# Antibody Fv designs against V-type ATP synthase subunit F

The starting design was an antibody Fv, modelled against subunit F of a bacterial V-type ATP synthase.

Target: MHHKIAIIGPKDAVLGFKALGLEAHSALDKDQAIETLQKLAKKTIGEEGFEKPAYAIIFIVEDLAMQIPADDYKKVSAAVMPAIVPIPGPKGTTGFGLKRISKIVEQAVGSDILGDK

Starting design: VH: EVQLQESGPSLVKPSQTLSLTCSVTGDSVTDGSWSWIRKFPGNKLEYMGYININGSTNYHPSLKSRISITRDTSKNQYYLQLNSVTTEDTATYYCARRYRGYWGQGTSVTVSS VL: DIVLTQSPATLSVTPGDSVSLSCRASQSVSNHLHWYQQKSHESPRLLIKYASTLESGIPSRFSGSGSGTDFTLSINSVETEDFGMYFCQQNSQYPDTFGGGTKLEIK

The two are predicted to dock like this:
Amino acid sequence: MHHKIAIIGPKDAVLGFKALGLEAHSALDKDQAIETLQKLAKKTIGEEGFEKPAYAIIFIVEDLAMQIPADDYKKVSAAVMPAIVPIPGPKGTTGFGLKRISKIVEQAVGSDILGDK
Amino acid sequence: EVQLQESGPSLVKPSQTLSLTCSVTGDSVTDGSWSWIRKFPGNKLEYMGYININGSTNYHPSLKSRISITRDTSKNQYYLQLNSVTTEDTATYYCARRYRGYWGQGTSVTVSS
Amino acid sequence: DIVLTQSPATLSVTPGDSVSLSCRASQSVSNHLHWYQQKSHESPRLLIKYASTLESGIPSRFSGSGSGTDFTLSINSVETEDFGMYFCQQNSQYPDTFGGGTKLEIK
Repeated sequence: MHHKIAIIGPKDAVLGFKALGLEAHSALDKDQAIETLQKLAKKTIGEEGFEKPAYAIIFIVEDLAMQIPADDYKKVSAAVMPAIVPIPGPKGTTGFGLKRISKIVEQAVGSDILGDK
Repeated sequence: EVQLQESGPSLVKPSQTLSLTCSVTGDSVTDGSWSWIRKFPGNKLEYMGYININGSTNYHPSLKSRISITRDTSKNQYYLQLNSVTTEDTATYYCARRYRGYWGQGTSVTVSS
Repeated sequence: DIVLTQSPATLSVTPGDSVSLSCRASQSVSNHLHWYQQKSHESPRLLIKYASTLESGIPSRFSGSGSGTDFTLSINSVETEDFGMYFCQQNSQYPDTFGGGTKLEIK
């Protein structure tokens, strides 16, 4: 069984990750980010009575994640799956953040591809 | 276009339960976060609470023991229940889409013997 | 709870004047401060989101500025339809809170 992986952030930060097989979701502010996060986290796949989470991992740019009220974030991230993972934004001090994001995402995608399923 | 409409009684006796309905059109109640907000005489606004897309709720601490917000996906509605009302609960009650600028027109509720 | 203090409570102006309305937060809300207009017998209307972003469909004579604890709503050349109540709202920290309002009225 193959769950999807999503990434939430500003369009410029997320669009390039489509080539890695991630669903890219644009969000400009914390309110768009939390709404998107809640929609993706509740989404299921499979037949009635046998639904499973659609996403294994949802990445979110940490600048947006930090702005989400703690109570809302805690509630959306309470389930084991999907895992909600904040990642550094692409506009770090030297572009180091973009390289780091790409590495984290590539490791998650590679791990999912290499899974025993 | 998202539209919200409040409905319910305009008069409730003290100690009873206030029950209001918000009917939502133009969006699914399961695709948004939905709020109840009230405006007291004197123009003071209070954010009473909301229900998230995933069904979890957040309530104002002062109301936590007596408020309940629920939804019905088949009717595309969400509800306010406020138990043990007093005259201090007299207000205009609004439903609203949380995180967006969509509000209902409001419904006036008077709590009086 | 984060307290939002609006001033002045009432602002009396002539159409054509330019005005500024103040909202001060008891602690930082970053840019999570929003402005609403409410005319008599109407529901609140969102004007400005995130301190300075004009909501779609709102006239450009409205603008917002500020960050942290001090915020300003400005109306350049007030029009007759602008009279009414103005509220600030924060959603940085639960529970969301509103200011006490500023009444904009004709002089």

Residues are numbered sequentially along each chain, not by an antibody scheme. All structures and outcomes here came from computer prediction, and nothing was assayed.

The heavy chain lay along a target helix, with I53 against target E35, Q38, K39 and K42, and R97 and R100 forming salt bridges to target E35. Heavy Y50, N58 and Y99 reached across to target D72 on another helix. Light H32, Y50 and N91 gathered around target D29, K30 and D31.

Round 1. The replacements were heavy N58Y and Y99I. N58 had hydrogen-bonded to target D72 and K75, while Y99 had rested on target D31, I34 and E35 and bonded to D72. With both in place, the binder appeared in the prediction to underperform the starting design badly. It could not be placed reliably, so its contacts were unknown. Changing two partners of target D72 together may have been too disruptive.

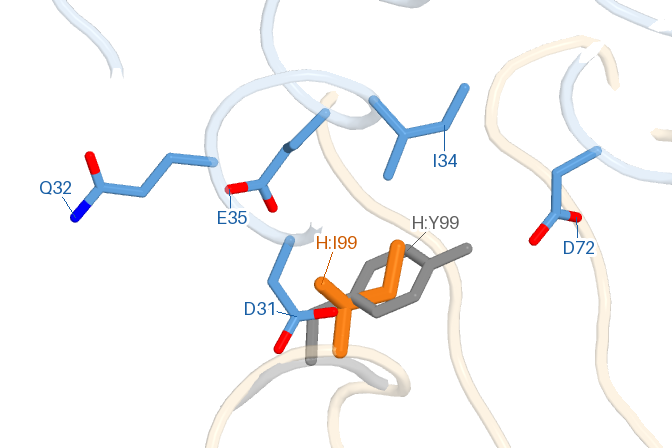
Heavy Y99I beside target D31, Q32, I34, E35 and D72, with the old side chain gray, the new one orange and target residues blue. Dashes in these pictures mark polar contacts in a single prediction; the text counts only contacts that most of the models share.

Round 2. Heavy N54A was combined with heavy N58Y and Y99I. N54 had only grazed target K75 and V76, whereas N58 and Y99 had both bonded to target D72. With these applied, predicted binding was sharply reduced from the start. The pose was again uncertain, and trimming the peripheral asparagine had evidently not rescued the other replacements.

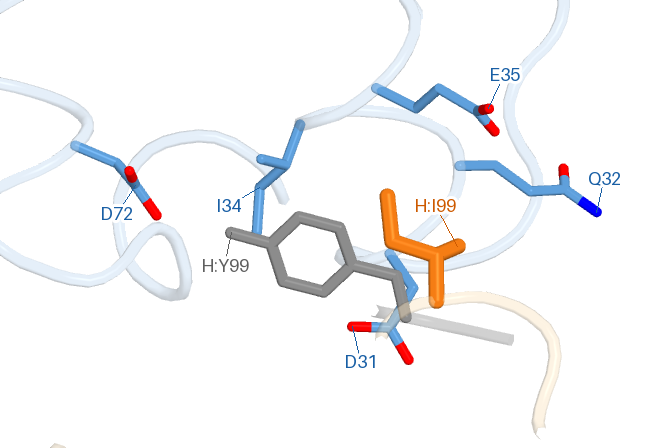
Heavy Y99I with target D31, Q32, I34, E35 and D72.

Round 3. Heavy N54A and Y99I were tried as a pair, changing the glancing contact with target K75 and V76 and the ring against target D31, I34 and E35. The target was expected to find this a looser partner than the starting design. No dependable pose emerged, but the smaller loss than in round 2 suggested that N58Y had added to the cost in this setting.

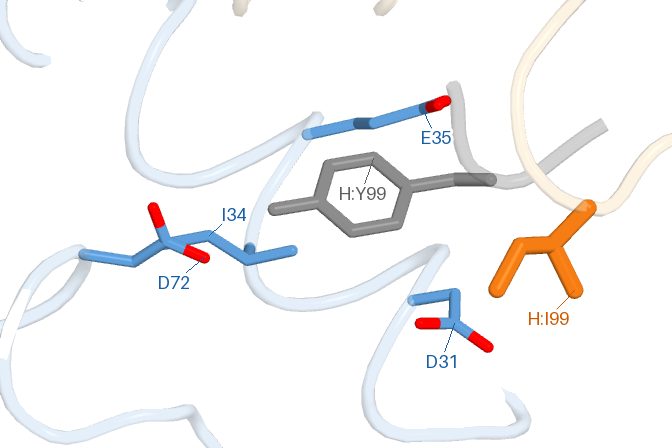
Heavy Y99I among target D31, I34, E35 and D72.

Round 4. The replacements were heavy T30P, Y50R and Y99F. The T30 backbone had bonded to target K42, and both tyrosines to target D72. The modelled binder fell far short of the starting design and had no settled position. Proline restricts the backbone, arginine adds charge and phenylalanine lacks a hydroxyl, but their effects could not be separated.

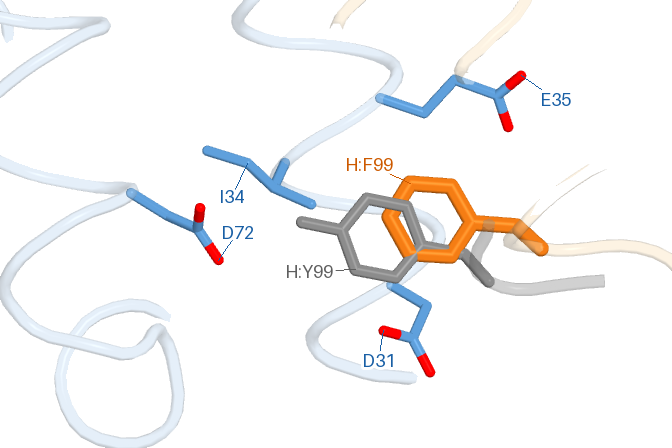
Heavy Y99F near target D31, I34, E35 and D72.

Round 5. Light H32S and N91S were applied together. H32 had bonded to target K30 and lain against K30 and Q67, and N91 had bonded to target K30 and D31. Predicted binding was reduced relative to the start. The complex was too uncertain to show new contacts; possibly the short serines gave up these interactions without making others.

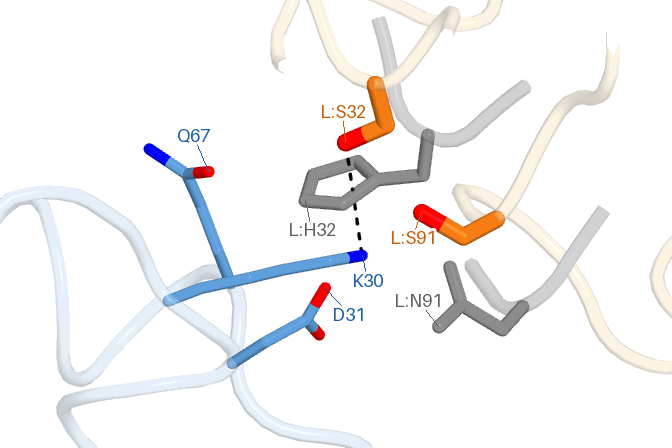
Light N91S and H32S with target K30, D31 and Q67.

Round 6. Heavy I53N came with light H32T and Y50H. I53 had covered target E35, Q38, K39 and K42, H32 had met target K30 and Q67, and Y50 had engaged target D29, K30 and D31. The result was predicted to be a much looser partner than the start, with no trustworthy pose. Asparagine probably made a poor substitute for isoleucine against the hydrocarbon stems of the helix side chains, though the light replacements could also have been responsible.

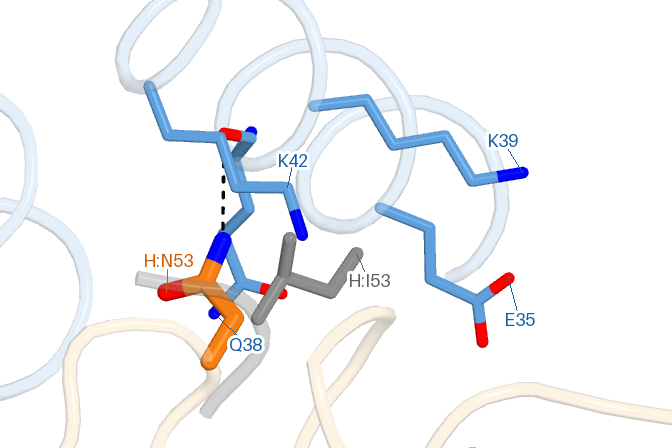
Heavy I53N facing target E35, Q38, K39 and K42.

Round 7. Heavy Y50V and I53Y changed a hydrogen-bond donor to target D72 and the isoleucine against the target E35 to K42 stretch. With them in place, the binder was computed to underperform the start by a wide margin. Its placement was unresolved. Valine cannot donate that bond, and tyrosine may have been too bulky for the isoleucine's site.

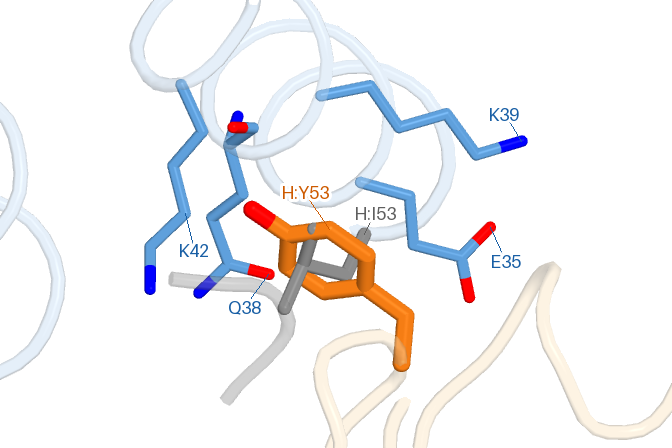
Heavy I53Y facing target E35, Q38, K39 and K42.

Round 8. Heavy R98K, Y99I and R100G altered CDR-H3. R98 had skimmed target E35 and D72, Y99 had contacted target D31, I34, E35 and D72, and R100 had paired with target E35. Predicted binding was enhanced, and this variant replaced the start as the current lead. K98 brushed target D31, I99 rested on target D31 and E35, and G100 made no lasting contact. Heavy N52 picked up a bond to target D72. Since Y99I had also featured in weaker designs, its fit probably depended on its neighbors, with glycine perhaps letting the loop adjust.

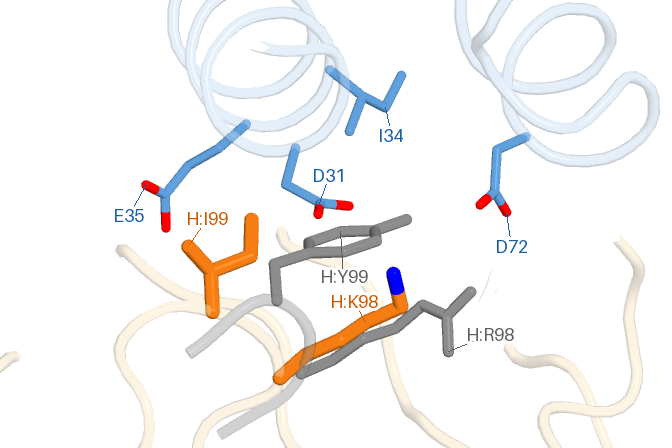
Heavy Y99I and R98K with target D31, I34, E35 and D72.

Round 9. The replacements were heavy D31S, G32L and R97I. Heavy D31 had grazed target E35, K39 and K42, G32 had grazed target E35, and R97 had formed a salt bridge with it while lying near target K39. The target was expected to find this a far looser partner than the current lead. No clear pose was obtained. Losing the remaining arginine partner of target E35 was a plausible cause, as was crowding by leucine.

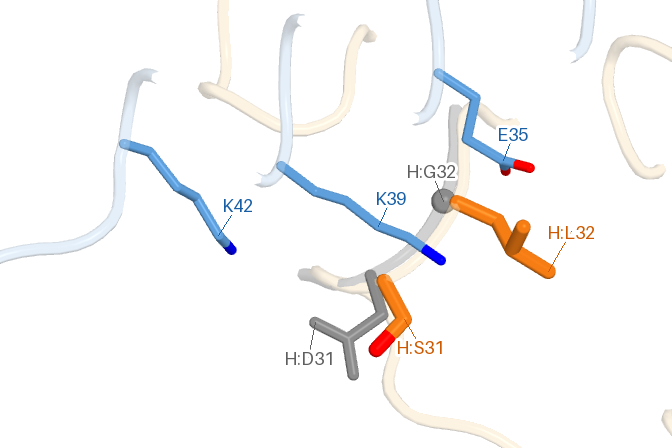
Heavy D31S and G32L, overlaid on the earlier design's pose, with target E35, K39 and K42.

Round 10. Heavy D31Q and N52R were combined with light N91D. Heavy D31 had skirted target E35, K39 and K42, N52 had bonded to target Q38 and D72, and N91 to target K30 and D31. In the model, the binder trailed the current lead badly and could not be positioned with confidence. Arginine may have been too long for its site, and the new aspartate may have repelled target D31.

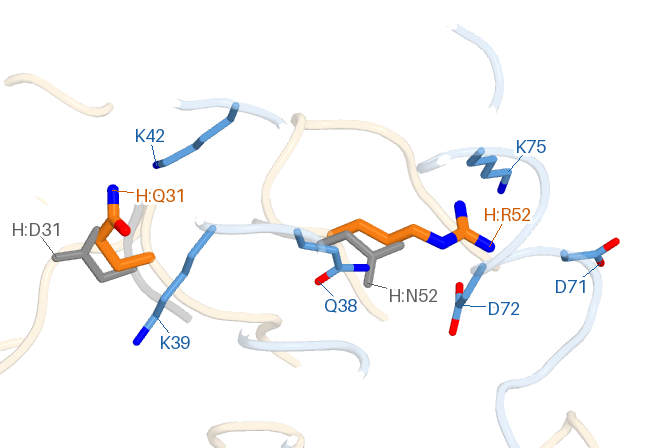
Heavy N52R and D31Q, overlaid on the earlier design's pose, with target Q38, K39, K42, D71, D72 and K75.

Round 11. The replacements were light H32N and N91G. H32 had lain against target K30 and bonded to Q67; N91 had bonded to target D31 and, through its backbone, to K30. With both applied, computed binding improved, and the variant became the current lead. N32 bonded to target D29, and G91 kept the backbone bond. Heavy K98 gained a salt bridge to target D31 and the heavy S33 backbone a bond to target E35, while heavy Y50 lost target D72 and heavy N52 its bond to target Q38. The binder seemed to have reseated, in a way the serines of round 5 perhaps could not support.

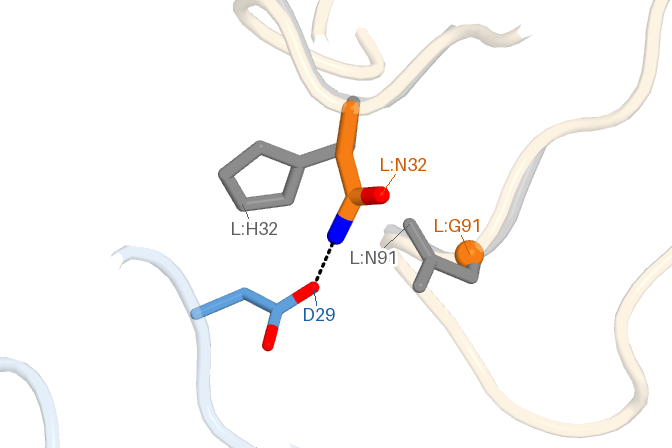
Light N91G and H32N with target D29, the previous binder overlaid on the variant's pose.

Round 12. Heavy I53L and I99L exchanged isoleucines for their isomer. I53 had covered target E35, Q38, K39 and K42, with a backbone bond to Q38, and I99 had covered target D31, Q32 and E35. This was predicted to be a much looser partner than the current lead. L99 kept the same neighbors, but L53 lost target K42 and the backbone bond, and heavy S33 lost its bond to target E35. Branching close to the backbone therefore seemed important, more visibly at position 53.

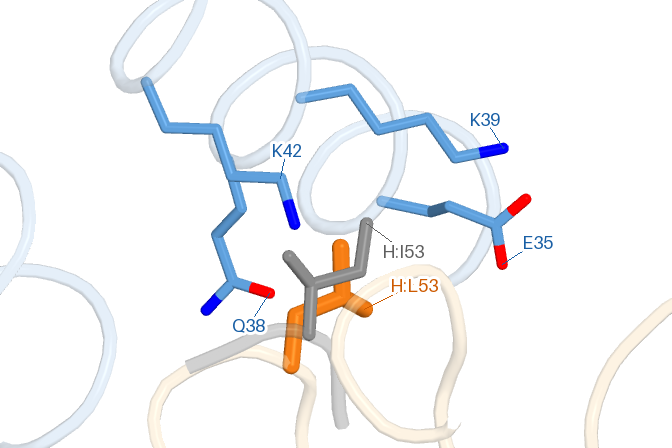
Heavy I53L beside target E35, Q38, K39 and K42.

Round 13. Heavy N54A and N58Y were applied to the current lead, in which N54 leaned on target Q38 and N58 had no consistent contact. The binder was predicted to outbind that design and took over as the current lead. Y58 lay against target P69 and D72 and bonded to D72, A54 just brushed target Q38 and D72, and heavy D31 settled against target K39. Unlike in rounds 1 and 2, there were no N58 bonds to lose, so the longer tyrosine plausibly filled a gap.

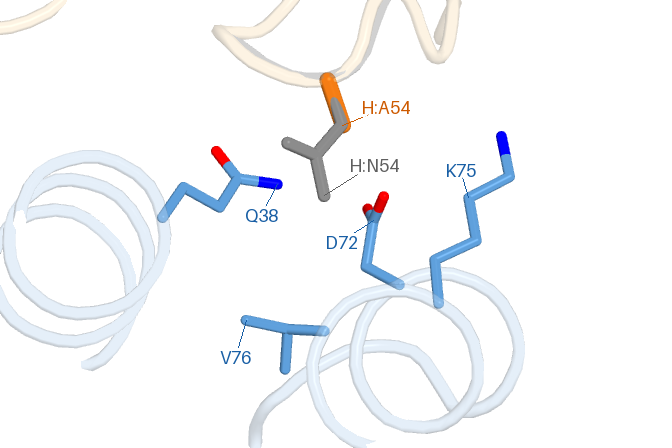
Heavy N54A with target Q38, D72, K75 and V76.

Round 14. Heavy R97N and K98Y replaced the residues forming salt bridges with target E35 and D31, respectively. With these applied, predicted binding dropped steeply from the current lead. No reliable pose was found, but removing both positive charges facing this acidic patch was a likely reason.

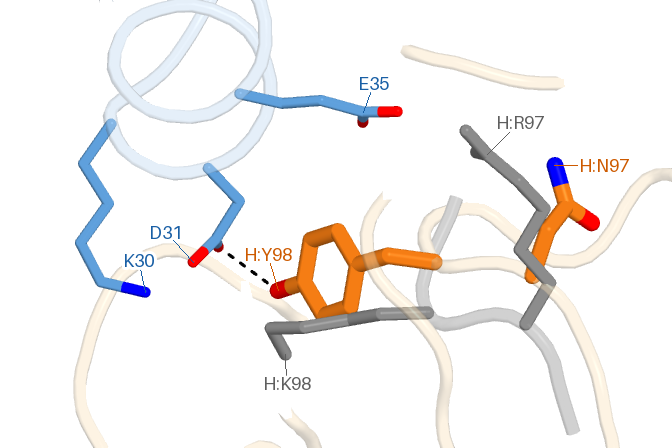
Heavy K98Y and R97N with target K30, D31 and E35.

Round 15. The replacements were light Y50L and G91L. Y50 had rested on target L28 and D29 and bonded to D29 and Q32, and the G91 backbone had bonded to target K30. The target was expected to find this a far looser partner than the current lead. L50 kept the packing without the hydrogen bonds, and L91 kept the backbone bond. Light N32 lost its bond to target D29. Leaving that aspartate without these donors probably outweighed any relief from light D96 no longer lying near target D31.

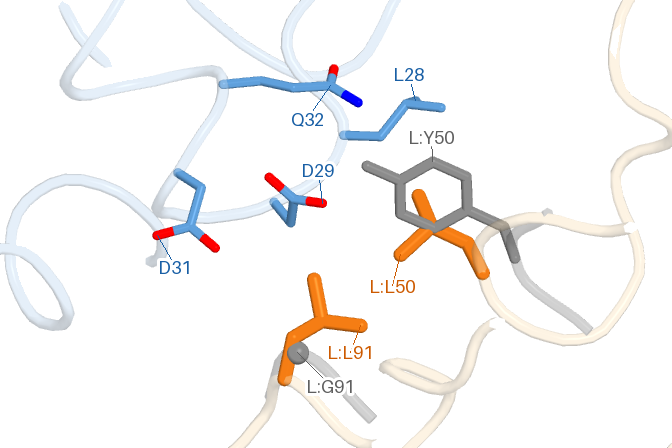
Light Y50L and G91L with target L28, D29, D31 and Q32.

Round 16. Heavy Y58V and light Y50K replaced tyrosines that both packed and hydrogen-bonded, the first at target P69 and D72, the second at target L28, D29 and Q32. The modelled binder greatly underperformed the current lead, and its pose was uncertain. Neither replacement offered a flat ring with a hydroxyl, and lysine's charge apparently did not compensate.

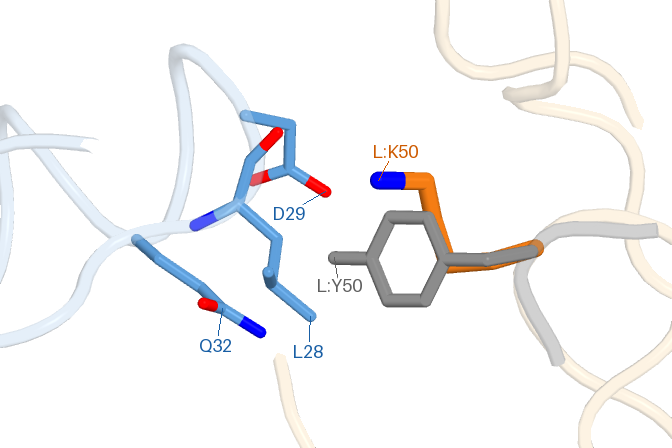
Light Y50K near target L28, D29 and Q32.

Round 17. Heavy G32D and N52D were applied together. G32 had grazed target E35, and N52 had bonded to target D72. Predicted binding was greatly reduced from the current lead, with no dependable placement. Each replacement put a negative charge where the old residue had faced a target carboxylate, so repulsion was the likely cause.

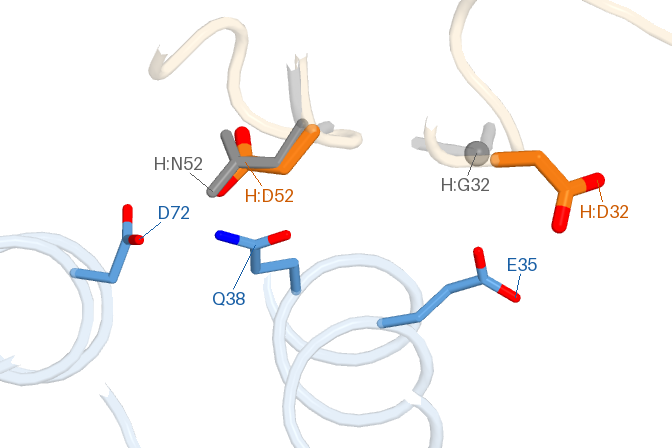
Heavy N52D and G32D, overlaid on the earlier design's pose, with target E35, Q38 and D72.

The best design overall came from round 13 and carried heavy N54A, N58Y, R98K, Y99I and R100G with light H32N and N91G. It was predicted to bind far better than the start, with a confidently modelled interface.

Final design: VH: EVQLQESGPSLVKPSQTLSLTCSVTGDSVTDGSWSWIRKFPGNKLEYMGYINIAGSTYYHPSLKSRISITRDTSKNQYYLQLNSVTTEDTATYYCARKIGGYWGQGTSVTVSS VL: DIVLTQSPATLSVTPGDSVSLSCRASQSVSNNLHWYQQKSHESPRLLIKYASTLESGIPSRFSGSGSGTDFTLSINSVETEDFGMYFCQQGSQYPDTFGGGTKLEIK

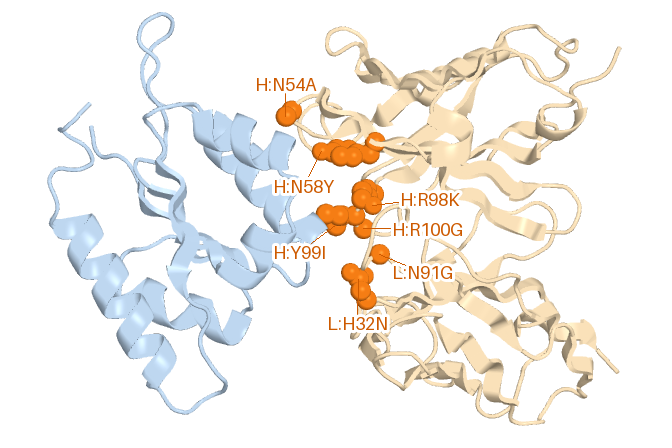
The whole final complex, with the target pale blue, the binder pale orange and side chains that differ from the start as orange spheres.

The predictions favored positive charge at heavy 97 and 98, opposite target E35 and D31, and isoleucine at heavy 53 and 99 against the same helix. Toward its far end, heavy T30 and D31 met target K42. Target D72 was best served by neutral hydrogen-bond donors: heavy N52, S56 and Y58, whose ring also covered target P69. On the light chain, the favored arrangement had Y50 and N32 bonding to target D29, with the backbones of G91 and S92 holding target K30. Small residues suited heavy 54 and 100 and light 91.

The predictions disfavored adding acids opposite target D31, E35 or D72, removing the CDR-H3 salt bridges at 97 and 98, reshaping heavy I53, and giving up the rings of heavy Y58 and light Y50. Replacements were always made in groups, so these preferences were inferred, and heavy N58Y and Y99I were favored only in the right surroundings.